The target was a hemerythrin family protein.

Target sequence: MINTLHFSICNKQDHTFQKSLIDAIENYTKIHFQTEEHLLEKSNYPELASHRKLHDELAIRREHINKEFIDHDDYVTLLQFLKEWWTNHINKDDMEYVSHVMEYIHN

Starting minibinder: SGPIVAKQDAAQARLEGLANEAENIVNTQPVPHPEEVKALLTKVYAKLDEIRYLKKKMDPSNEKSVLLYMLQAKQALDKIVEYLIDISLKQN

The two are predicted to dock like this:
Amino acid sequence: MINTLHFSICNKQDHTFQKSLIDAIENYTKIHFQTEEHLLEKSNYPELASHRKLHDELAIRREHINKEFIDHDDYVTLLQFLKEWWTNHINKDDMEYVSHVMEYIHN
Amino acid sequence: SGPIVAKQDAAQARLEGLANEAENIVNTQPVPHPEEVKALLTKVYAKLDEIRYLKKKMDPSNEKSVLLYMLQAKQALDKIVEYLIDISLKQN
């Protein structure tokens, strides 16, 4: 423990990249949600309110999980959770609304 | 011209900021095969440039093309983020 700085230096390169990436993913997630909601609003997606609520719930859950793992310096587990969460959201939610947006664009 | 121009361009500015951030990561971190991320970034920037061009024309008939290009830019950014997560996990 006294050598937390020495331990951090030995792991600095791995943690620096993961910390940078986690920060970028947090910023990206917010903008990803805002971009989706903009597309859905402009295309008159009938389930926009439900989609916004899903985004709000995911953002709250993400904040709790981030705090839990960052407090324990467990960036690898946090990244694994974010990968699973991100892949499920994109593959599930994007398929549901993309056909609506494309139909609006071509109509 | 400042306040009016900043209105709906907030979404575009945010997407461009993300692309710049991803580009910075690829240029400053030991990312294997950065050319794949850079190719996707090229798509993102191209779509954002097309949106910027269409908005300067101020033709309402371009709204659907703008939405298409925003969707395409978002999808390319989604792939970049997924790739960066994957390589970060492989480096540990």

All structures and binding outcomes described here were computed, not measured.

The first variant combined R14→E in binder helix 1 with K74→V in helix 3 and was predicted to bind better than the start. E14 gave up the arginine's contacts with target I31 and Q34. V74 still touched target T35 but lost the salt bridges to E36 and D94 and the hydrogen bond to Y97. The binder shifted, bringing its P34, V37 and K38 against target F17, which may have offset those losses. This became the baseline.

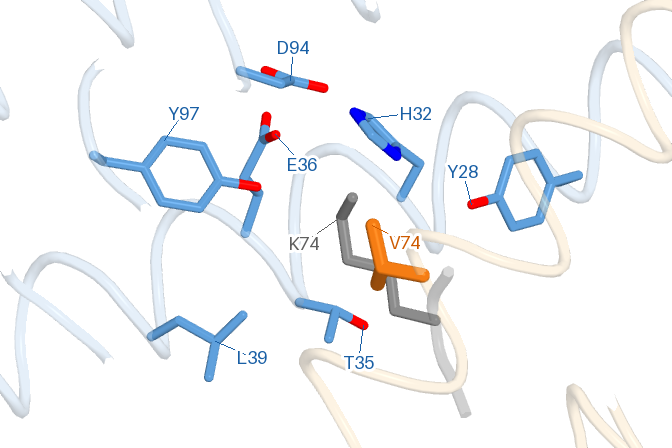
Binder K74→V, with the old side chain in gray, the new in orange and target residues including E36, D94 and Y97 in blue. Dashes in these pictures mark polar contacts in a single prediction; some don't hold up in repeat predictions, and the text doesn't count them.

L41→Y in helix 2 and E82→K in helix 3 together scored below the baseline. The tyrosine extended the packing on target L21 to S20 and A24, while K82 lost a hydrogen bond to target T87 and contact with I90. Either that loss or the ring's bulk could have been responsible, and neither mutation was kept.

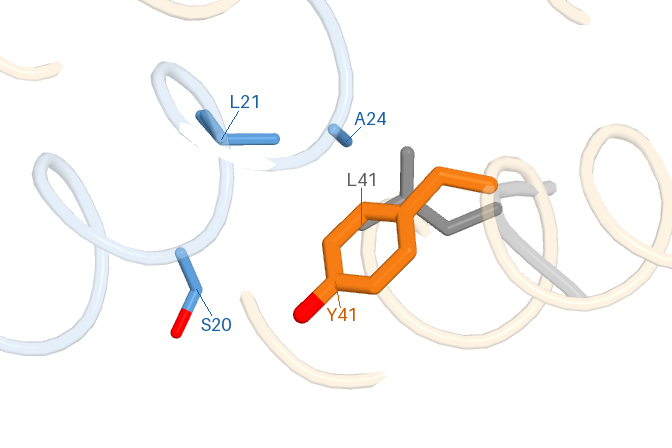
Binder L41→Y beside target S20, L21 and A24.

Pairing P32→I in a loop with K55→Q in helix 2 left predicted binding about the same. I32 reached target F17, and Q55 hydrogen-bonded to target H38, which the lysine had only grazed. The added contacts brought no clear benefit, so the baseline stood.

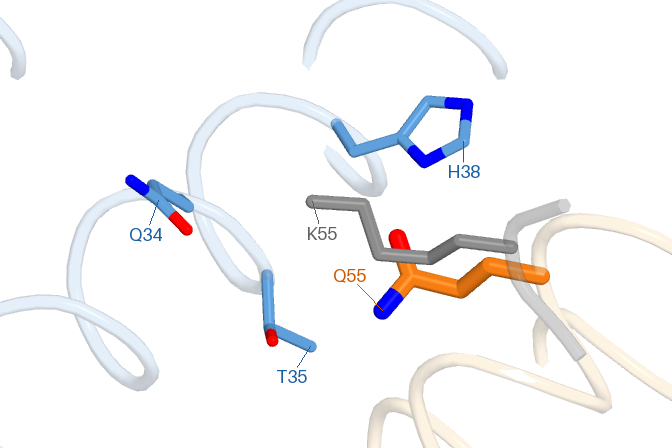
Binder K55→Q near target Q34, T35 and H38.

The variant with L48→A in helix 2 and M58→I in a loop was predicted to bind worse and was dropped. A48 kept target I31 but no longer reached Y28, while I58 settled against target H38. Binder K38, E82 and L84 also lost packing, so the cost may have been spread across the interface.

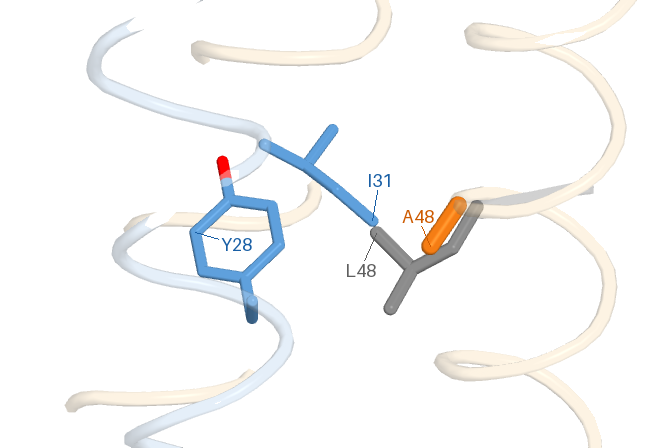
Binder L48→A with target Y28 and I31.

L41→I in helix 2 and L77→I in helix 3 scored level with the baseline and were not retained. I41 added target A24 to the existing contact with L21, and I77 stayed on target Y28. Both sites seemed to tolerate a differently branched hydrophobic side chain of equal size.

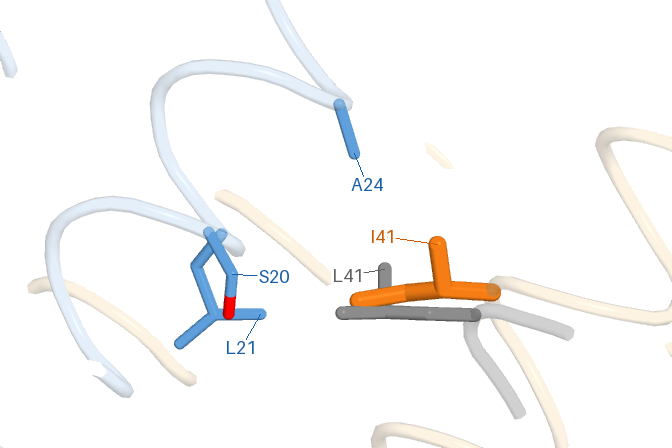
Binder L41→I next to target S20, L21 and A24.

Two helix 2 mutations, Y45→K and R52→K, were predicted to impair binding. Y45 had lain against target A24 and N27, and R52 had brushed target I31, but neither lysine held a contact. The binder moved, taking its P34, V37 and K38 off target F17. Losing the aromatic surface was a plausible cause, and the pair was discarded.

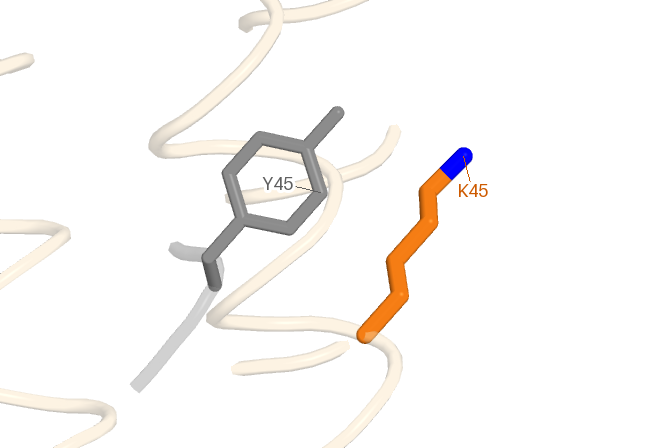
Binder Y45→K, with the old binder overlaid on the new pose.

L48→V in helix 2, together with the reversion V74→K in helix 3, was predicted to improve binding. V48 held target I31 but let go of Y28. The restored lysine regained salt bridges to target E36 and D94 and a hydrogen bond to Y97. A long, positive side chain suits that acidic patch and probably contributed, although it was not tested alone. Both mutations joined E14 in the baseline.

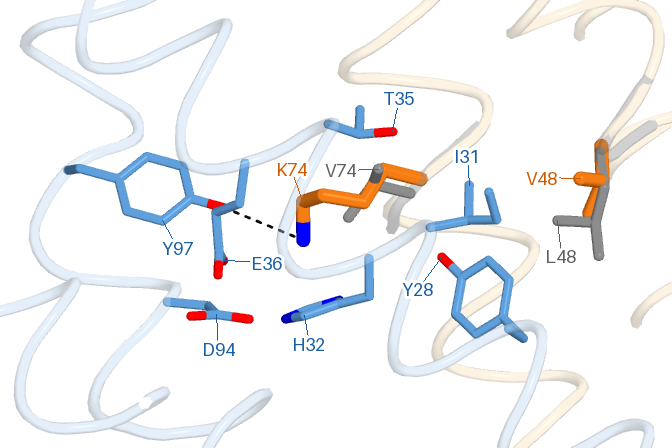
Binder V74→K and L48→V among target Y28, I31, E36, D94 and Y97.

With E14→R in helix 1 and Q72→R in helix 3, the design scored far below the baseline and was set aside. Neither position had a stable target contact before or after. Packing changed elsewhere, with binder K38 leaving target F17, for example, but the contacts did not explain so large a drop.

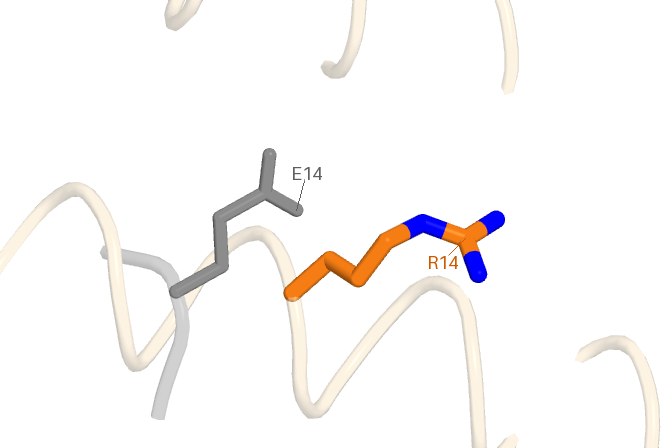
Binder E14→R, with the old binder superimposed on the new pose.

Next, M58→Y in a loop and L77→K in helix 3 gave a variant predicted to bind better. Y58 lost the methionine's contact with target H38, while K77 still lay against target Y28, presumably through its hydrocarbon stem. Binder S1 now hydrogen-bonded to target H38, and binder I4 met target T35 and H38, as binder P34, V37 and K38 left target F17. Freeing H38 may have made room for the binder's N-terminus. Both mutations were carried forward.

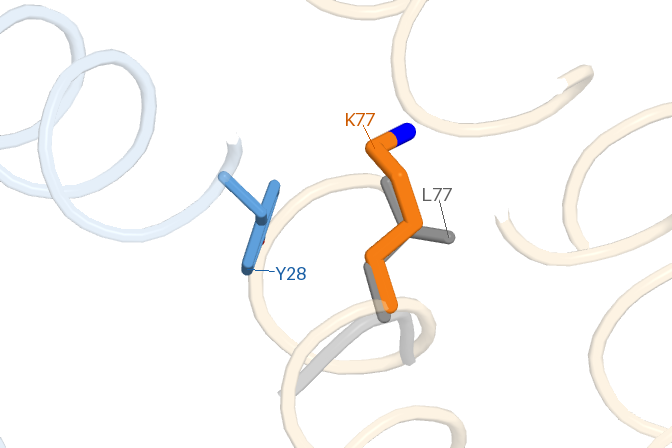
Binder L77→K against target Y28.

L67→E and K74→M, both in helix 3, were predicted to impair binding severely and were rejected. E67 put a charge beside the hydrophobic target residues L39 and I105 and lost contact with K42 and Y104. M74 preserved the lysine's packing but not its salt bridge to target E36 or hydrogen bond to Y97. Either change could have been costly, and the binder shifted, losing its S1 and I4 contacts.

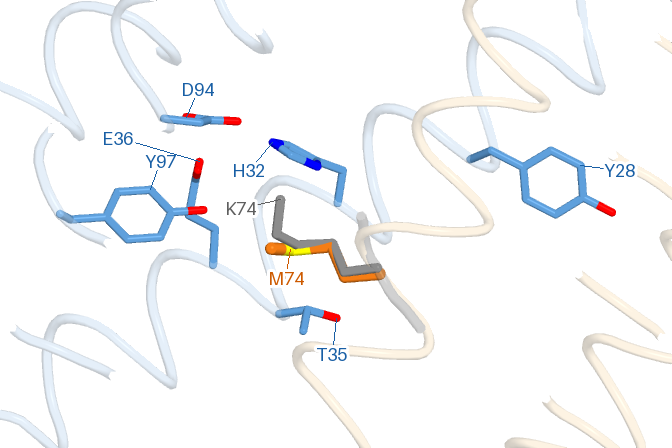
Binder K74→M near target H32, T35, E36 and Y97.

D78→N and V81→L in helix 3 made little difference to predicted binding, leaving the baseline in place. N78 kept the hydrogen bonds to target Y28 and H32, which suggested that this site did not require a negative charge. L81 remained on target I25 and W86 but lost Y28.

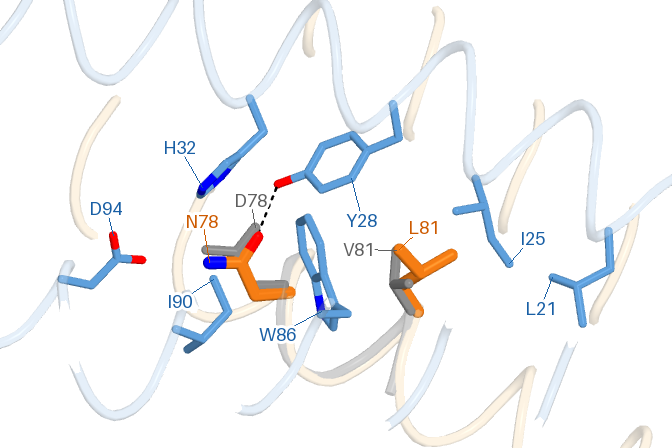
Binder D78→N and V81→L with target I25, Y28, H32 and W86.

A variant carrying I4→Q in helix 1 and D86→E in helix 3 scored about even with the baseline and was not adopted. Q4 held on to target H38 but not T35. E86 preserved the salt bridge to target K83, so either acid appeared to serve there.

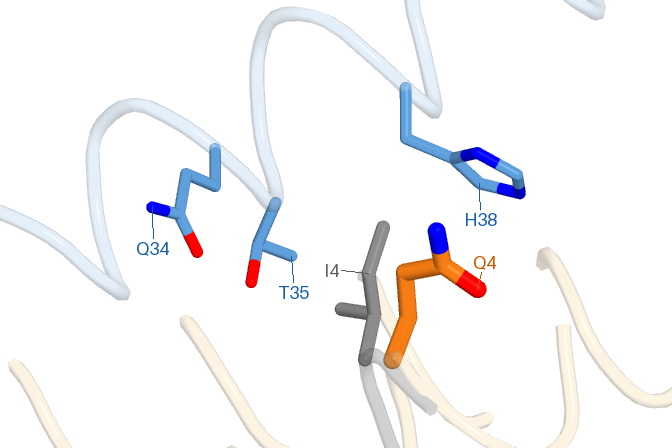
Binder I4→Q beside target Q34, T35 and H38.

K64→V and L84→Y, toward opposite ends of helix 3, scored far below the baseline and were discarded. K64 had hydrogen-bonded to the backbone of target Y104 and rested on Y104 and I105, while L84 had touched target L21. No reliable pose emerged, so the new contacts were unknown. Valine's side chain cannot hydrogen-bond, and tyrosine might have crowded the site.

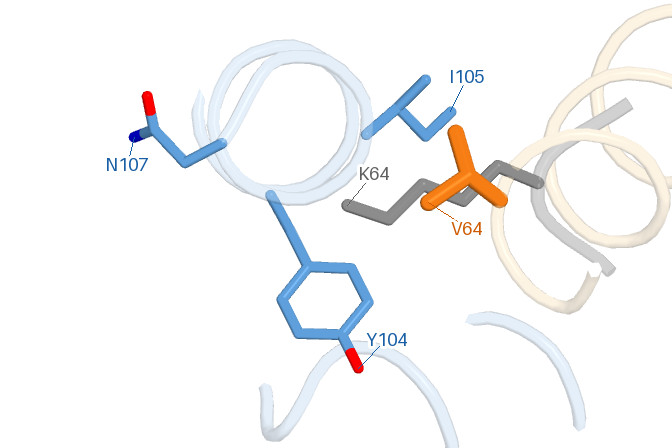
Binder K64→V with target Y104, I105 and N107.

Combining L15→F in helix 1 with K77→Q in helix 3 produced a design predicted to bind much worse. L15 had only skimmed target A24, and F15 found no lasting partner, while Q77 stayed on target Y28. The binder repositioned and lost its S1 and I4 contacts, perhaps an indirect effect of the larger ring or the missing charge. The baseline was unchanged.

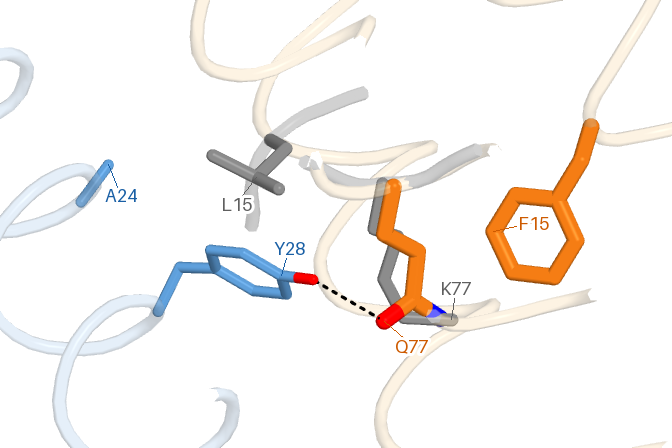
Binder K77→Q and L15→F near target A24 and Y28.

In helix 3, L68→A and the reversion K77→L were predicted to impair binding greatly and were not kept. A68 touched target I105 but fell short of M102, while L77 maintained contact with target Y28. The pose moved and the binder's S1 and I4 contacts disappeared. Thinner hydrophobic packing at position 68 was a likely contributor, though the reversion may have shared the cost.

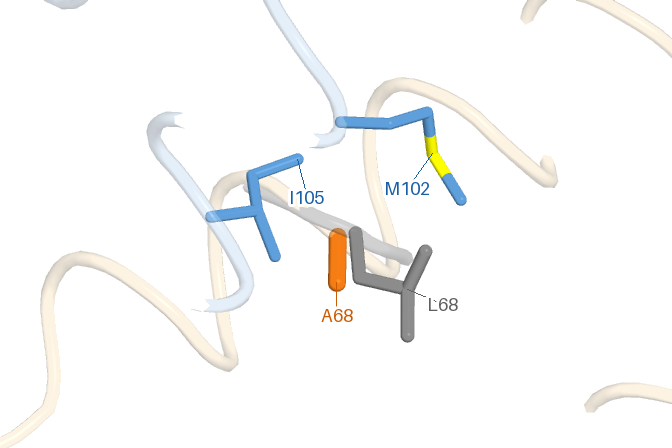
Binder L68→A facing target M102 and I105.

Predicted binding was essentially unchanged by E14→K in helix 1 with Q91→L in helix 3, and the baseline stayed. Position 14 traded packing on target A24 for a glancing contact with N27, and L91 sat more fully on target F17. Tolerance of this reversal argued against a strict need for negative charge at position 14.

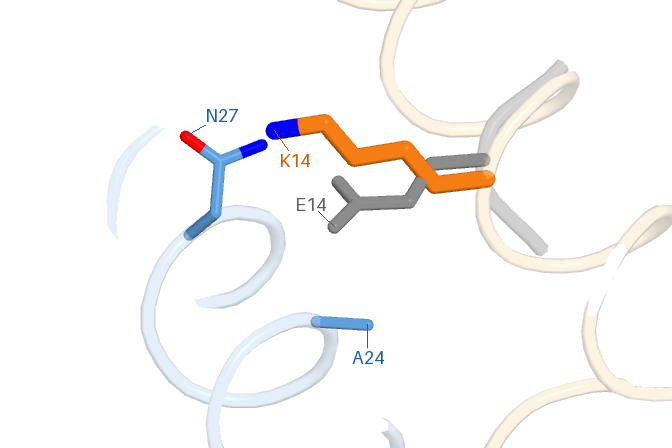
Binder E14→K near target A24 and N27.

Q8→F in helix 1 and D78→V in helix 3 scored far below the baseline and were dropped. F8 lost the glutamine's hydrogen bond to target T35. V78 kept only target I90, giving up hydrogen bonds with Y28, H32 and W86, and the binder shifted. Nonpolar replacements probably left the target's polar groups without partners.

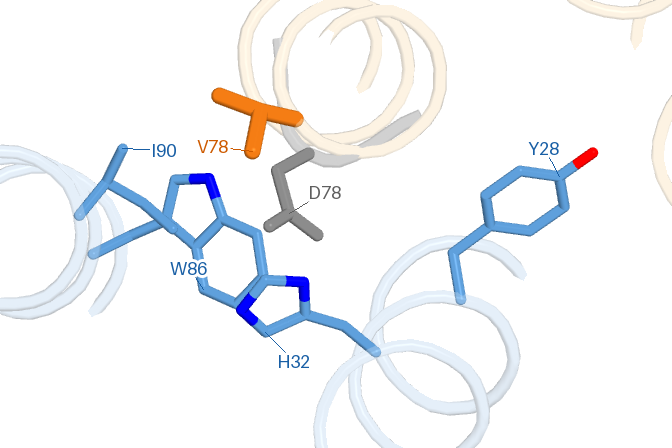
Binder D78→V among target Y28, H32, W86 and I90.

K7→Y in helix 1 with Q75→M in helix 3 was predicted to bind about as well as the baseline and was not taken up. Y7 kept the packing on target I31 without the hydrogen bond to Q34, and M75 lost a marginal contact with target V98. Neither lost interaction seemed essential.

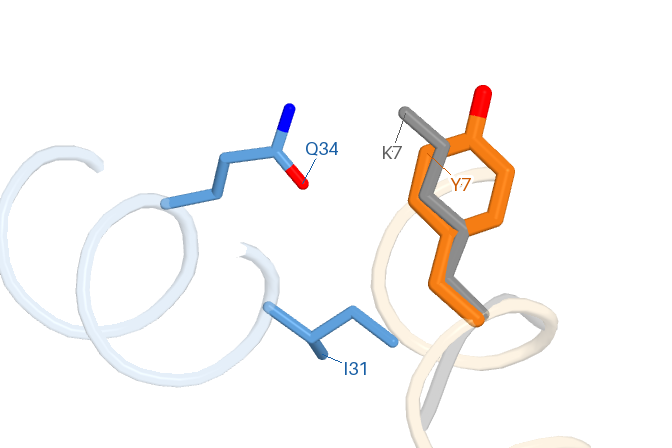
Binder K7→Y beside target I31 and Q34.

The best design overall came from the ninth variant and carried R14→E, L48→V, M58→Y and L77→K. It was predicted to bind far better than the start, with a confidently modelled interface.

Final sequence: SGPIVAKQDAAQAELEGLANEAENIVNTQPVPHPEEVKALLTKVYAKVDEIRYLKKKYDPSNEKSVLLYMLQAKQAKDKIVEYLIDISLKQN

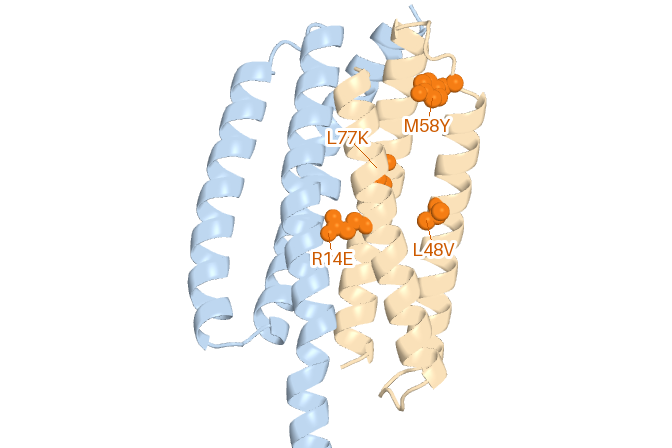
The final complex, with the target in pale blue, the binder in pale orange and side chains that differ from the start as orange spheres.

The predictions favored an interface carried by binder helix 3. At its polar center, they favored lysine at 74 facing target E36 and Y97, and a hydrogen-bonding aspartate or asparagine at 78 facing target Y28 and H32. On one side, binder L67, L68 and L71 covered target L39, M102 and I105, while binder K64 reached the backbone of target Y104. On the other, aliphatic residues at 81, 84 and 85 met target L21, I25 and W86, and an acid at 86 paired with target K83. Helix 1 added packing on target F17 and, with binder Y58 and K77 present, N-terminal contacts with target T35 and H38.

Because mutations came in pairs, individual roles remained inferences. Extra peripheral contacts often gained nothing. The predictions disfavored variants that removed the polar groups at binder positions 74 or 78, put a charge at 67, shortened 68, or combined valine at 64 with tyrosine at 84, phenylalanine at 15 with glutamine at 77, or arginines at 14 and 72.